Target, NAD kinase (nadK) from Syntrophomonas wolfei subsp. wolfei: MKIILVNNRFKENTEKKAQEIAGQLSALNVEVIIDNGLDEPYAGTVDFIMVLGGDGTMLRAARRYGQRAIPVLGVNMGTVGFLSNIEINELAEYLPLILREEYSLEARMMLEVAVFQQQSLLTRVFCLNELLLRSNSPRMLSFALEISGQKLEPYRGDGLIVSTTTGSTAYSLSAGGPIADPQLDAFIVTPVASHIINKRPLVVSPEREISLHLLEEREAIIGIDGQIKMDFGAENRVLIKRAPHPLLMVNLKAKPFFTSIDRSLQRQ

Starting antibody Fv: VH: QVQLVESGGGVVQPGRSLRLSCTASGFTFSSYWVHWVRQAPGKGLEWVAAISYEGSNKYYAESVKGRFTISRDNSKNILFLQMDSLRLEDTAVYYCAKDRIYYSKSFYGMDVWGQGTLVTFSS VL: DIQMTQSPSSVSASVGDRVTITCRASQGIKSWLAWYQQKPGKAPKLLIYAASSLQSGVPSRFSGSGSGSDFTLTISSLQPEDFATYYCQQDNYRPLTFGGGTKVEHK

Backbone model:
Amino acid sequence: MKIILVNNRFKENTEKKAQEIAGQLSALNVEVIIDNGLDEPYAGTVDFIMVLGGDGTMLRAARRYGQRAIPVLGVNMGTVGFLSNIEINELAEYLPLILREEYSLEARMMLEVAVFQQQSLLTRVFCLNELLLRSNSPRMLSFALEISGQKLEPYRGDGLIVSTTTGSTAYSLSAGGPIADPQLDAFIVTPVASHIINKRPLVVSPEREISLHLLEEREAIIGIDGQIKMDFGAENRVLIKRAPHPLLMVNLKAKPFFTSIDRSLQRQ
Amino acid sequence: QVQLVESGGGVVQPGRSLRLSCTASGFTFSSYWVHWVRQAPGKGLEWVAAISYEGSNKYYAESVKGRFTISRDNSKNILFLQMDSLRLEDTAVYYCAKDRIYYSKSFYGMDVWGQGTLVTFSS
Amino acid sequence: DIQMTQSPSSVSASVGDRVTITCRASQGIKSWLAWYQQKPGKAPKLLIYAASSLQSGVPSRFSGSGSGSDFTLTISSLQPEDFATYYCQQDNYRPLTFGGGTKVEHK
Repeated sequence: MKIILVNNRFKENTEKKAQEIAGQLSALNVEVIIDNGLDEPYAGTVDFIMVLGGDGTMLRAARRYGQRAIPVLGVNMGTVGFLSNIEINELAEYLPLILREEYSLEARMMLEVAVFQQQSLLTRVFCLNELLLRSNSPRMLSFALEISGQKLEPYRGDGLIVSTTTGSTAYSLSAGGPIADPQLDAFIVTPVASHIINKRPLVVSPEREISLHLLEEREAIIGIDGQIKMDFGAENRVLIKRAPHPLLMVNLKAKPFFTSIDRSLQRQ
Repeated sequence: QVQLVESGGGVVQPGRSLRLSCTASGFTFSSYWVHWVRQAPGKGLEWVAAISYEGSNKYYAESVKGRFTISRDNSKNILFLQMDSLRLEDTAVYYCAKDRIYYSKSFYGMDVWGQGTLVTFSS
Repeated sequence: DIQMTQSPSSVSASVGDRVTITCRASQGIKSWLAWYQQKPGKAPKLLIYAASSLQSGVPSRFSGSGSGSDFTLTISSLQPEDFATYYCQQDNYRPLTFGGGTKVEHK
């Protein structure tokens, strides 16, 4: 059995804990690959991914490995989030179940984001939470949103968020979007400080293709999961679709989504 | 310099055919929808046809459907309008124009126009 | 097809005047309306797109407003070079359709 162990090298105790867990797994004849974010994603075959940390570390793991249909377990190391399933001090209790594959999987929709410069594909990325289009200056953006080839009323404002249902509790929520059940597949389209009256968040079928482009020359930024930033201008277009594969989240311990919403909102 | 130049207009007899050309320069022709728009003498503007940046989607005004064919050669930066079964009501200055937005699936305004080519009839 | 009705068909004005031209669509077109200026013997020139967005190089005395079915082009202080015919055009539906034009001419 081969496991990838994902940690965040910028949190002091995660490196030590990752080595300790790797030693425990090796003693059980489990091959361990540590991914601390410094190297290229591991390209070989693996059976399981264990994420040590909070939601941010999970987002990186999802972008690196989410399209490979590998079970991913979130292990909380202190800060309560939406994407962890067990606590680090419970890992020893659940480890036999992990090794015997006695767990359930919850599918979480991901976005496929393709950014073009004129005719050329510049980059393709996958994300778990959201794409953010925002102004990179004090000036408002004027931009077009097309859903399956149909252009909507022009947007004028600070930007737009296209999120998954998992991302509904991230930037989309702060911008006024709805909280969505992460078991649903949908796009949530949330304006950011819209100047246009009656621009409301939209919930859109995951079968739709969404595209964005600027209507005027402006300096803008595309943000991915709050962790990747890219310049975006009048020569660019972005296409957003449901990714080919969902993130397969491991469920070892029952964590009812609706019960946890109150605790997460109190963290504000 | 961004430029569109029409050619191929002239005096024809009704029922005959004529082919208009529009040569593009100073921009990436293959990235934009392009249009034909006509204007009868002393009259307003009438949209005639549009063709997608890759050439696969074509749309026509009802008044010309079945008689006119829009096409493009992206390797030569040329837009064409093949006009068959010409009628007296087709008398106009014909303009080519580019849409302003790259790779769109819709129209966003015509920002660059040619100076036009005149199509008229002899008796 | 969407009928675009412009008013007035002509207006006589002097340099410095505020000129207002209206355009009405036969059904809702959202804010997908463009305004063009055309001088005799010349090609049209795009002034306004998406109802209110100014095309690059167009003076700020031109402004557009409206959404749905009713739209307005305003020239805040007419200049000698603004005597021309103005056309609205919807680009929400196919076929694209123009208004009949409004001629702005010397008083």

The site is a patch of target strands and loops, and residues are numbered sequentially along each chain. Heavy-chain CDR-H3 reaches target Gln119, Glu146, His213 and Arg237, while the light chain meets target Lys151 through Pro154, Leu215 and Glu216. All structures and binding effects described here are computed, not measured in a laboratory.

Versus the starting design, the heavy-chain W33Y mutant is predicted to bind about equally well. Neither aromatic side chain at this CDR-H1 position touches the target consistently, although heavy-chain Ser104 gains a hydrogen bond to target Glu146. The starting design is retained.

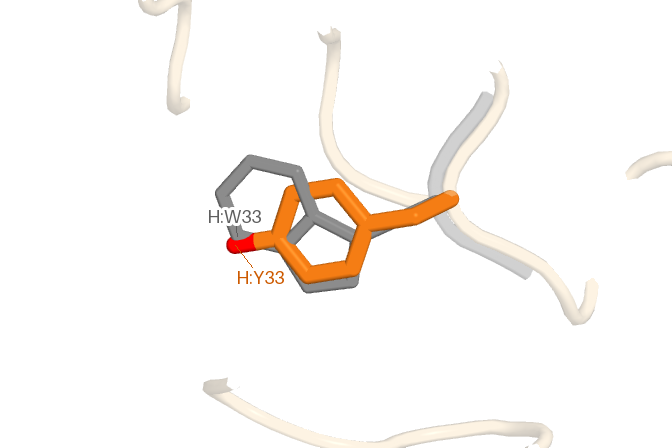
Heavy-chain W33Y, with the old side chain gray and the new one orange; target residues, blue in close-ups, are too distant to appear here. Here and below, any dashes link polar atoms that lie close in one sampled model; the text follows the consensus of the predictions, so the two can differ.

The heavy-chain S106A mutant is set against the starting design, and its predicted binding is far superior. Alanine, like serine, rests against target Lys151, and losing the hydroxyl may suit the lysine's aliphatic stem. Heavy-chain Thr28 and Tyr32 also engage target Gln119, while some CDR-H3 contacts disappear, so the gain may reflect a wider resettling. This becomes the best design so far.

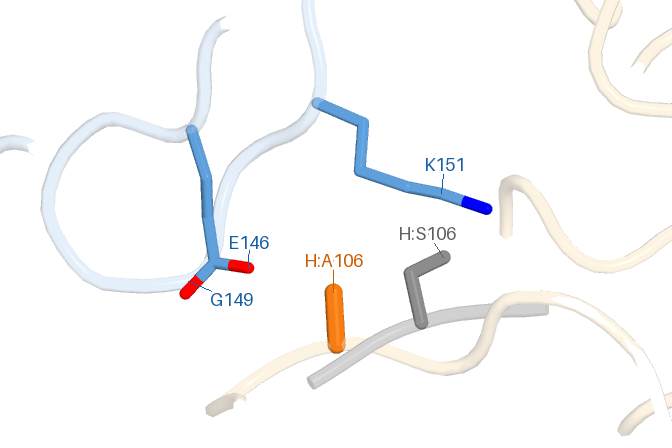
Heavy-chain S106A beside target Glu146, Gly149 and Lys151.

Relative to the best design so far, heavy-chain W33G with A106E makes the modelled interaction much weaker. Heavy-chain Glu106 adds contact with target Gln150 and a hydrogen bond to the Lys151 backbone, but packing against target Phe116, Gln119 and Arg237 is reduced elsewhere. A larger, acidic residue near target Glu146 may be unfavorable, though its effect is not separated from that of heavy-chain Gly33, which makes no steady contact. Neither substitution is kept.

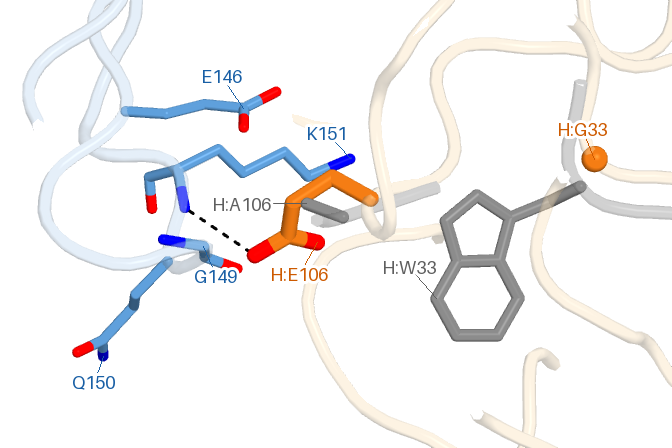
Heavy-chain A106E and W33G with target Glu146, Gly149, Gln150 and Lys151.

With heavy-chain W33G and Y108F introduced, predicted affinity holds roughly steady. Phenylalanine preserves the ring's packing against target Lys151 and His213 but cannot hydrogen-bond to Glu146, and heavy-chain Lys105 loses its salt bridge to target Glu209. A new hydrogen bond from light-chain Lys30 to the target Lys151 backbone may compensate. The pair is not adopted.

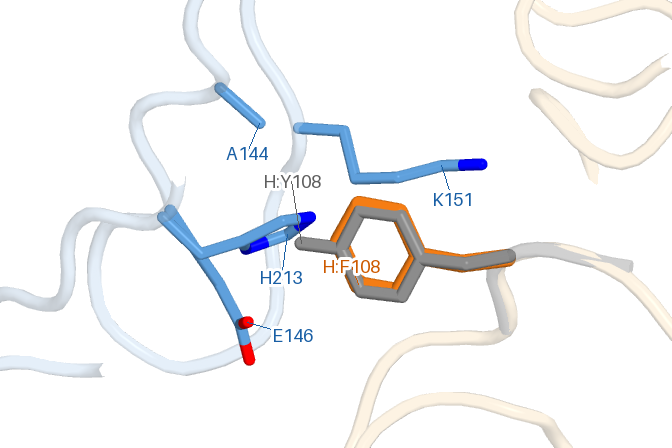
Heavy-chain Y108F among target Ala144, Glu146, Lys151 and His213.

Applied to the best design so far, heavy-chain K105L with light-chain K30H and S31R is predicted to disfavor binding. The leucine replaces a salt bridge to target Glu209 with simple packing. Light-chain His30 loses touch with target Leu152, and light-chain Arg31 lacks serine's hydrogen bonds to target Glu153. These polar losses plausibly contribute, and all three substitutions are dropped.

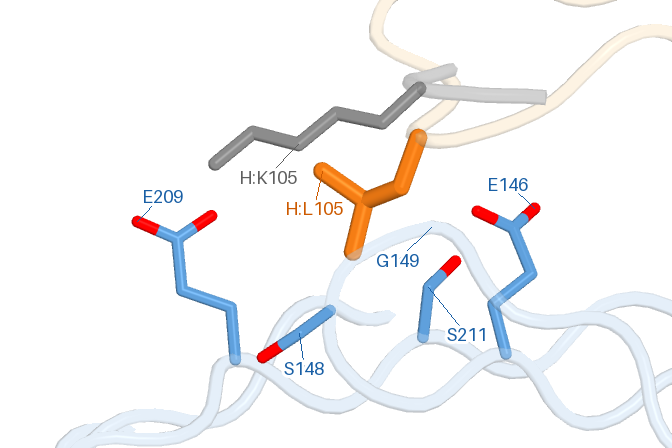
Heavy-chain K105L near target Glu146, Gly149 and Glu209.

Versus the best design so far, the mutant combining heavy-chain W33G and Y103I with light-chain S53H is predicted to be the stronger binder. Light-chain His53 exchanges serine's hydrogen bond to the target Leu215 backbone for bonds to Ser142 and Glu216, and lies against Leu215 and Glu216. Heavy-chain Ile103 gives up target Gln119 but still touches Phe116, and its backbone bonds to Arg237. Histidine's polar ring offers a plausible explanation, though its contribution is not isolated. All three substitutions carry forward.

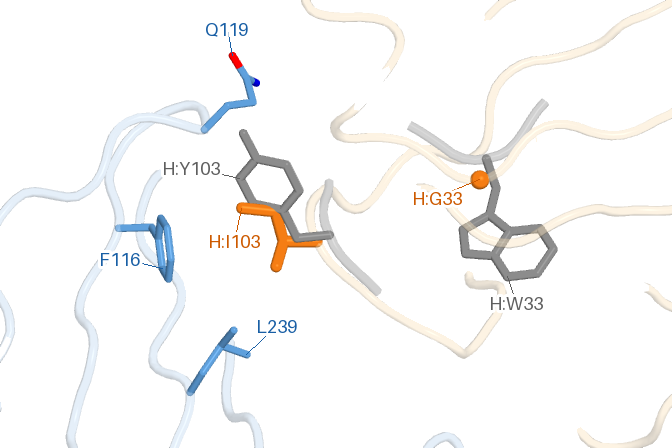
Heavy-chain Y103I and W33G with target Phe116, Gln119 and Leu239.

When heavy-chain I103Y with light-chain N92E is set against this new best design, computed binding is essentially indistinguishable. The restored tyrosine recovers target Gln119 but loses the backbone hydrogen bond to Arg237, perhaps an even trade. Light-chain residue 92 only grazes target Lys151 in either form, so the added charge yields no salt bridge. Neither substitution is retained.

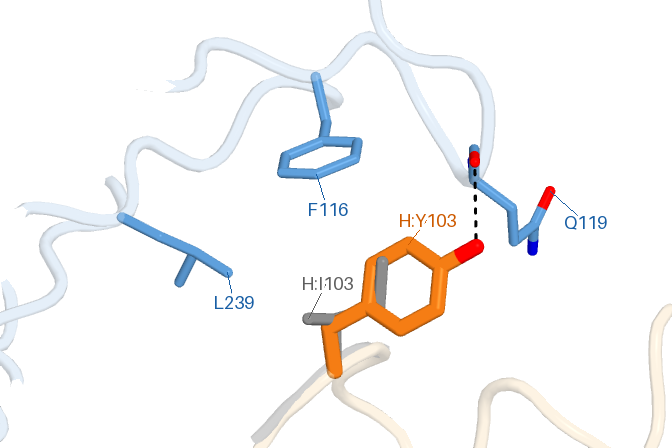
Heavy-chain I103Y beside target Phe116, Gln119 and Leu239.

Relative to the best design so far, heavy-chain I103Y with F107I makes the predicted interaction slightly weaker. The tyrosine regains target Gln119 while keeping the Arg237 bond, and heavy-chain residue 107 bonds to target Lys151 through its backbone with either side chain. The contacts do not explain the small decline, and the mutant is set aside.

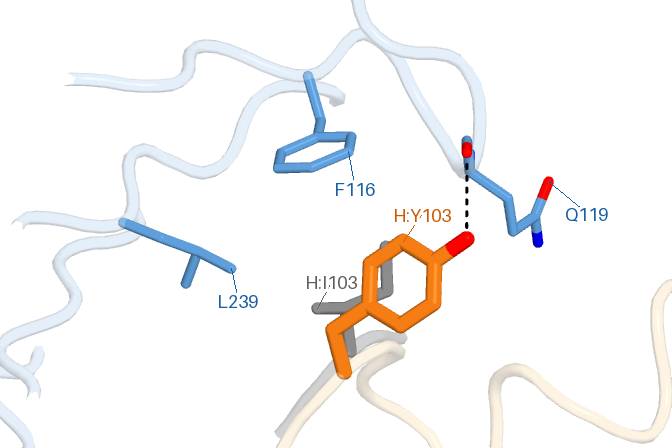
Heavy-chain I103Y with target Phe116, Gln119 and Leu239.

With heavy-chain D99E and I103Y introduced, modelled affinity probably falls. The tyrosine again adds contact with target Gln119, and neither acid at heavy-chain position 99 engages the target steadily. The longer glutamate might disturb the shape of CDR-H3, but the contacts offer no evidence for this. The best design so far stands.

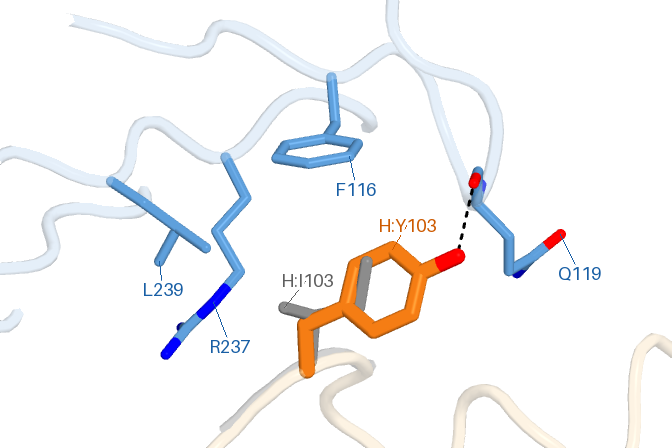
Heavy-chain I103Y near target Phe116, Gln119, Arg237 and Leu239.

Applied together to the best design so far, heavy-chain I103Y and K105H and light-chain A34N and L54R are predicted to favor binding. Heavy-chain Tyr103 recovers target Gln119, while heavy-chain His105 keeps a backbone hydrogen bond to target Glu146 and forfeits the Glu209 salt bridge. Neither light-chain position has a lasting target contact before or after. Because I103Y brings no gain in the preceding combinations, the other substitutions may help indirectly. All four carry forward.

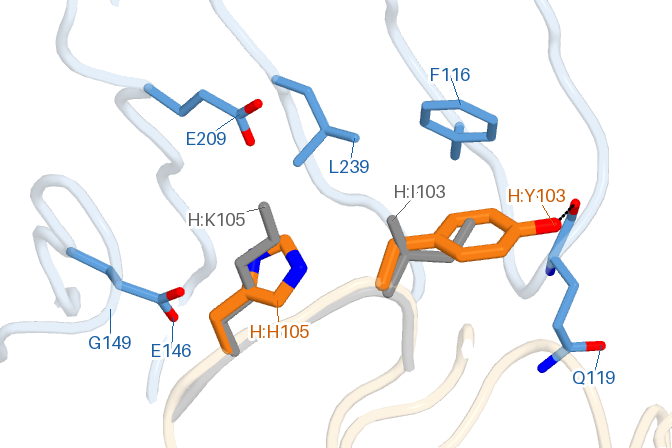
Heavy-chain I103Y and K105H with target Phe116, Gln119, Glu146 and Glu209.

Versus that design, the mutant with heavy-chain K58T and light-chain H53F is predicted to be the weaker binder. Heavy-chain position 58 has no steady target contact in either form. Light-chain Phe53 still lies against target Leu215 and Glu216 but cannot hydrogen-bond to Ser142, suggesting that a ring alone is insufficient there. Both substitutions are discarded.

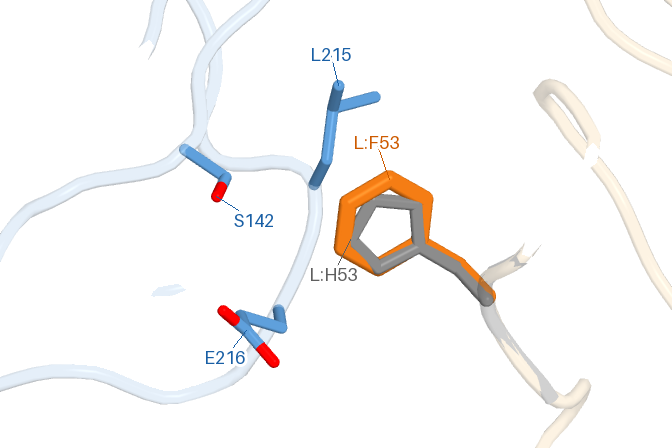
Light-chain H53F beside target Ser142, Leu215 and Glu216.

Heavy-chain Y108W with light-chain Y49R is compared with the best design so far, and its computed binding is about the same. Tryptophan trades the hydrogen bond to target Glu146 for broader packing that takes in Ala144 and Glu146. The framework arginine keeps a hydrogen bond to the target Leu215 backbone but loses tyrosine's packing there. Gains and losses may cancel, and the pair is not kept.

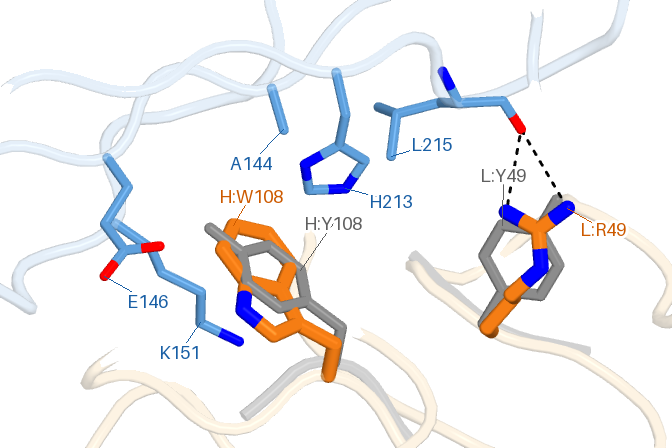
Heavy-chain Y108W and light-chain Y49R with target Ala144, Glu146, Lys151, His213 and Leu215.

Relative to the best design so far, heavy-chain Y32F leaves the predicted interaction neither clearly stronger nor weaker. The ring stays against target Gln119 without its hydrogen bond, and light-chain His53 gains one to the target Leu215 backbone. The hydroxyl appears dispensable, but the tyrosine is retained.

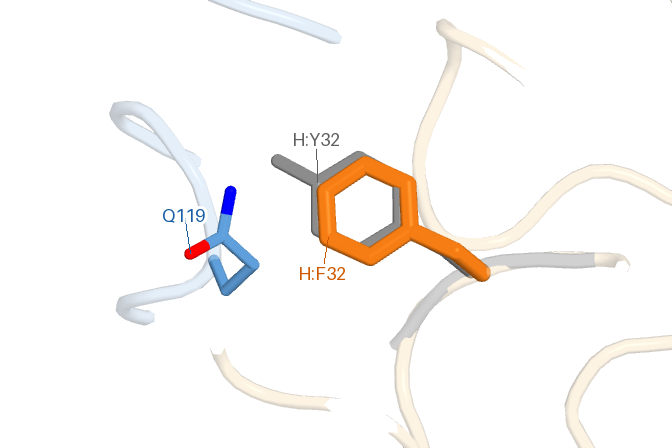
Heavy-chain Y32F beside target Gln119.

With light-chain H53F introduced alone, predicted affinity falls far below that of the best design so far. The mutant cannot be placed reliably on the target, so its contacts are uninterpretable. The result does isolate the preference for histidine over phenylalanine, plausibly owing to the hydrogen bond with target Ser142. Histidine stays.

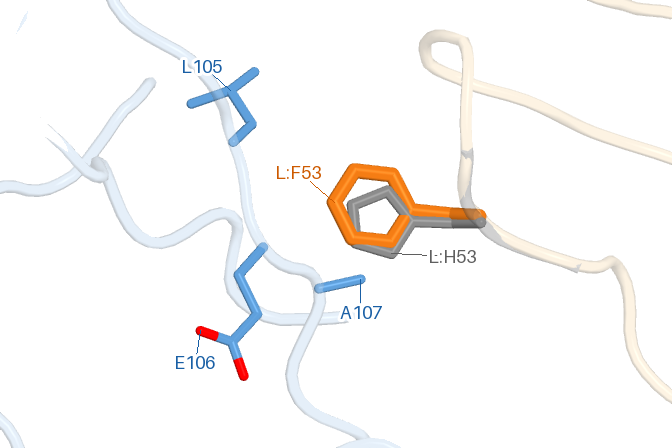
Light-chain H53F, with the previous binder superimposed on the new pose, near target Leu105, Glu106 and Ala107.

The best design overall carries heavy-chain W33G, K105H and S106A and light-chain A34N, S53H and L54R, with heavy-chain position 103 back at its original tyrosine. It is predicted to bind far better than the starting design, through a confidently modelled interface.

Final antibody Fv: VH: QVQLVESGGGVVQPGRSLRLSCTASGFTFSSYGVHWVRQAPGKGLEWVAAISYEGSNKYYAESVKGRFTISRDNSKNILFLQMDSLRLEDTAVYYCAKDRIYYSHAFYGMDVWGQGTLVTFSS VL: DIQMTQSPSSVSASVGDRVTITCRASQGIKSWLNWYQQKPGKAPKLLIYAASHRQSGVPSRFSGSGSGSDFTLTISSLQPEDFATYYCQQDNYRPLTFGGGTKVEHK

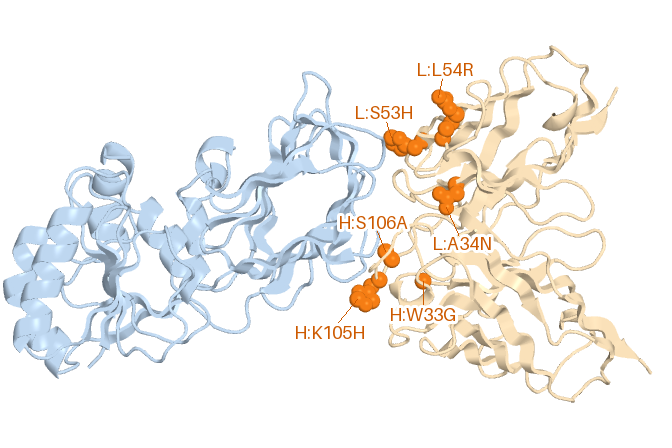
The final complex, with the target pale blue, the binder pale orange and side chains that differ from the start as orange spheres.

Against this target, the predictions most clearly favor a small, nonpolar alanine at heavy-chain position 106, beside target Glu146 and Lys151, and a hydrogen-bonding histidine at light-chain position 53, by target Ser142, Leu215 and Glu216. Aromatic residues carry much of the remaining interface: heavy-chain Tyr32, Tyr102 and Tyr103 cover the region of target Phe116, Gln119 and Arg237, and heavy-chain Tyr108 and light-chain Trp32 both meet target Lys151. Light-chain Asp91 pairs with that lysine's charge, and light-chain Ser31 hydrogen-bonds to target Glu153. Other aromatic rings appear tolerated at heavy-chain positions 32 and 108, and neither a large heavy-chain residue 33 nor the salt bridge to target Glu209 seems essential. The predictions argue against phenylalanine at light-chain position 53. On the weaker evidence of combined substitutions, they also discourage glutamate at heavy-chain position 106 and changes that sacrifice the light-chain hydrogen bonds to target Glu153.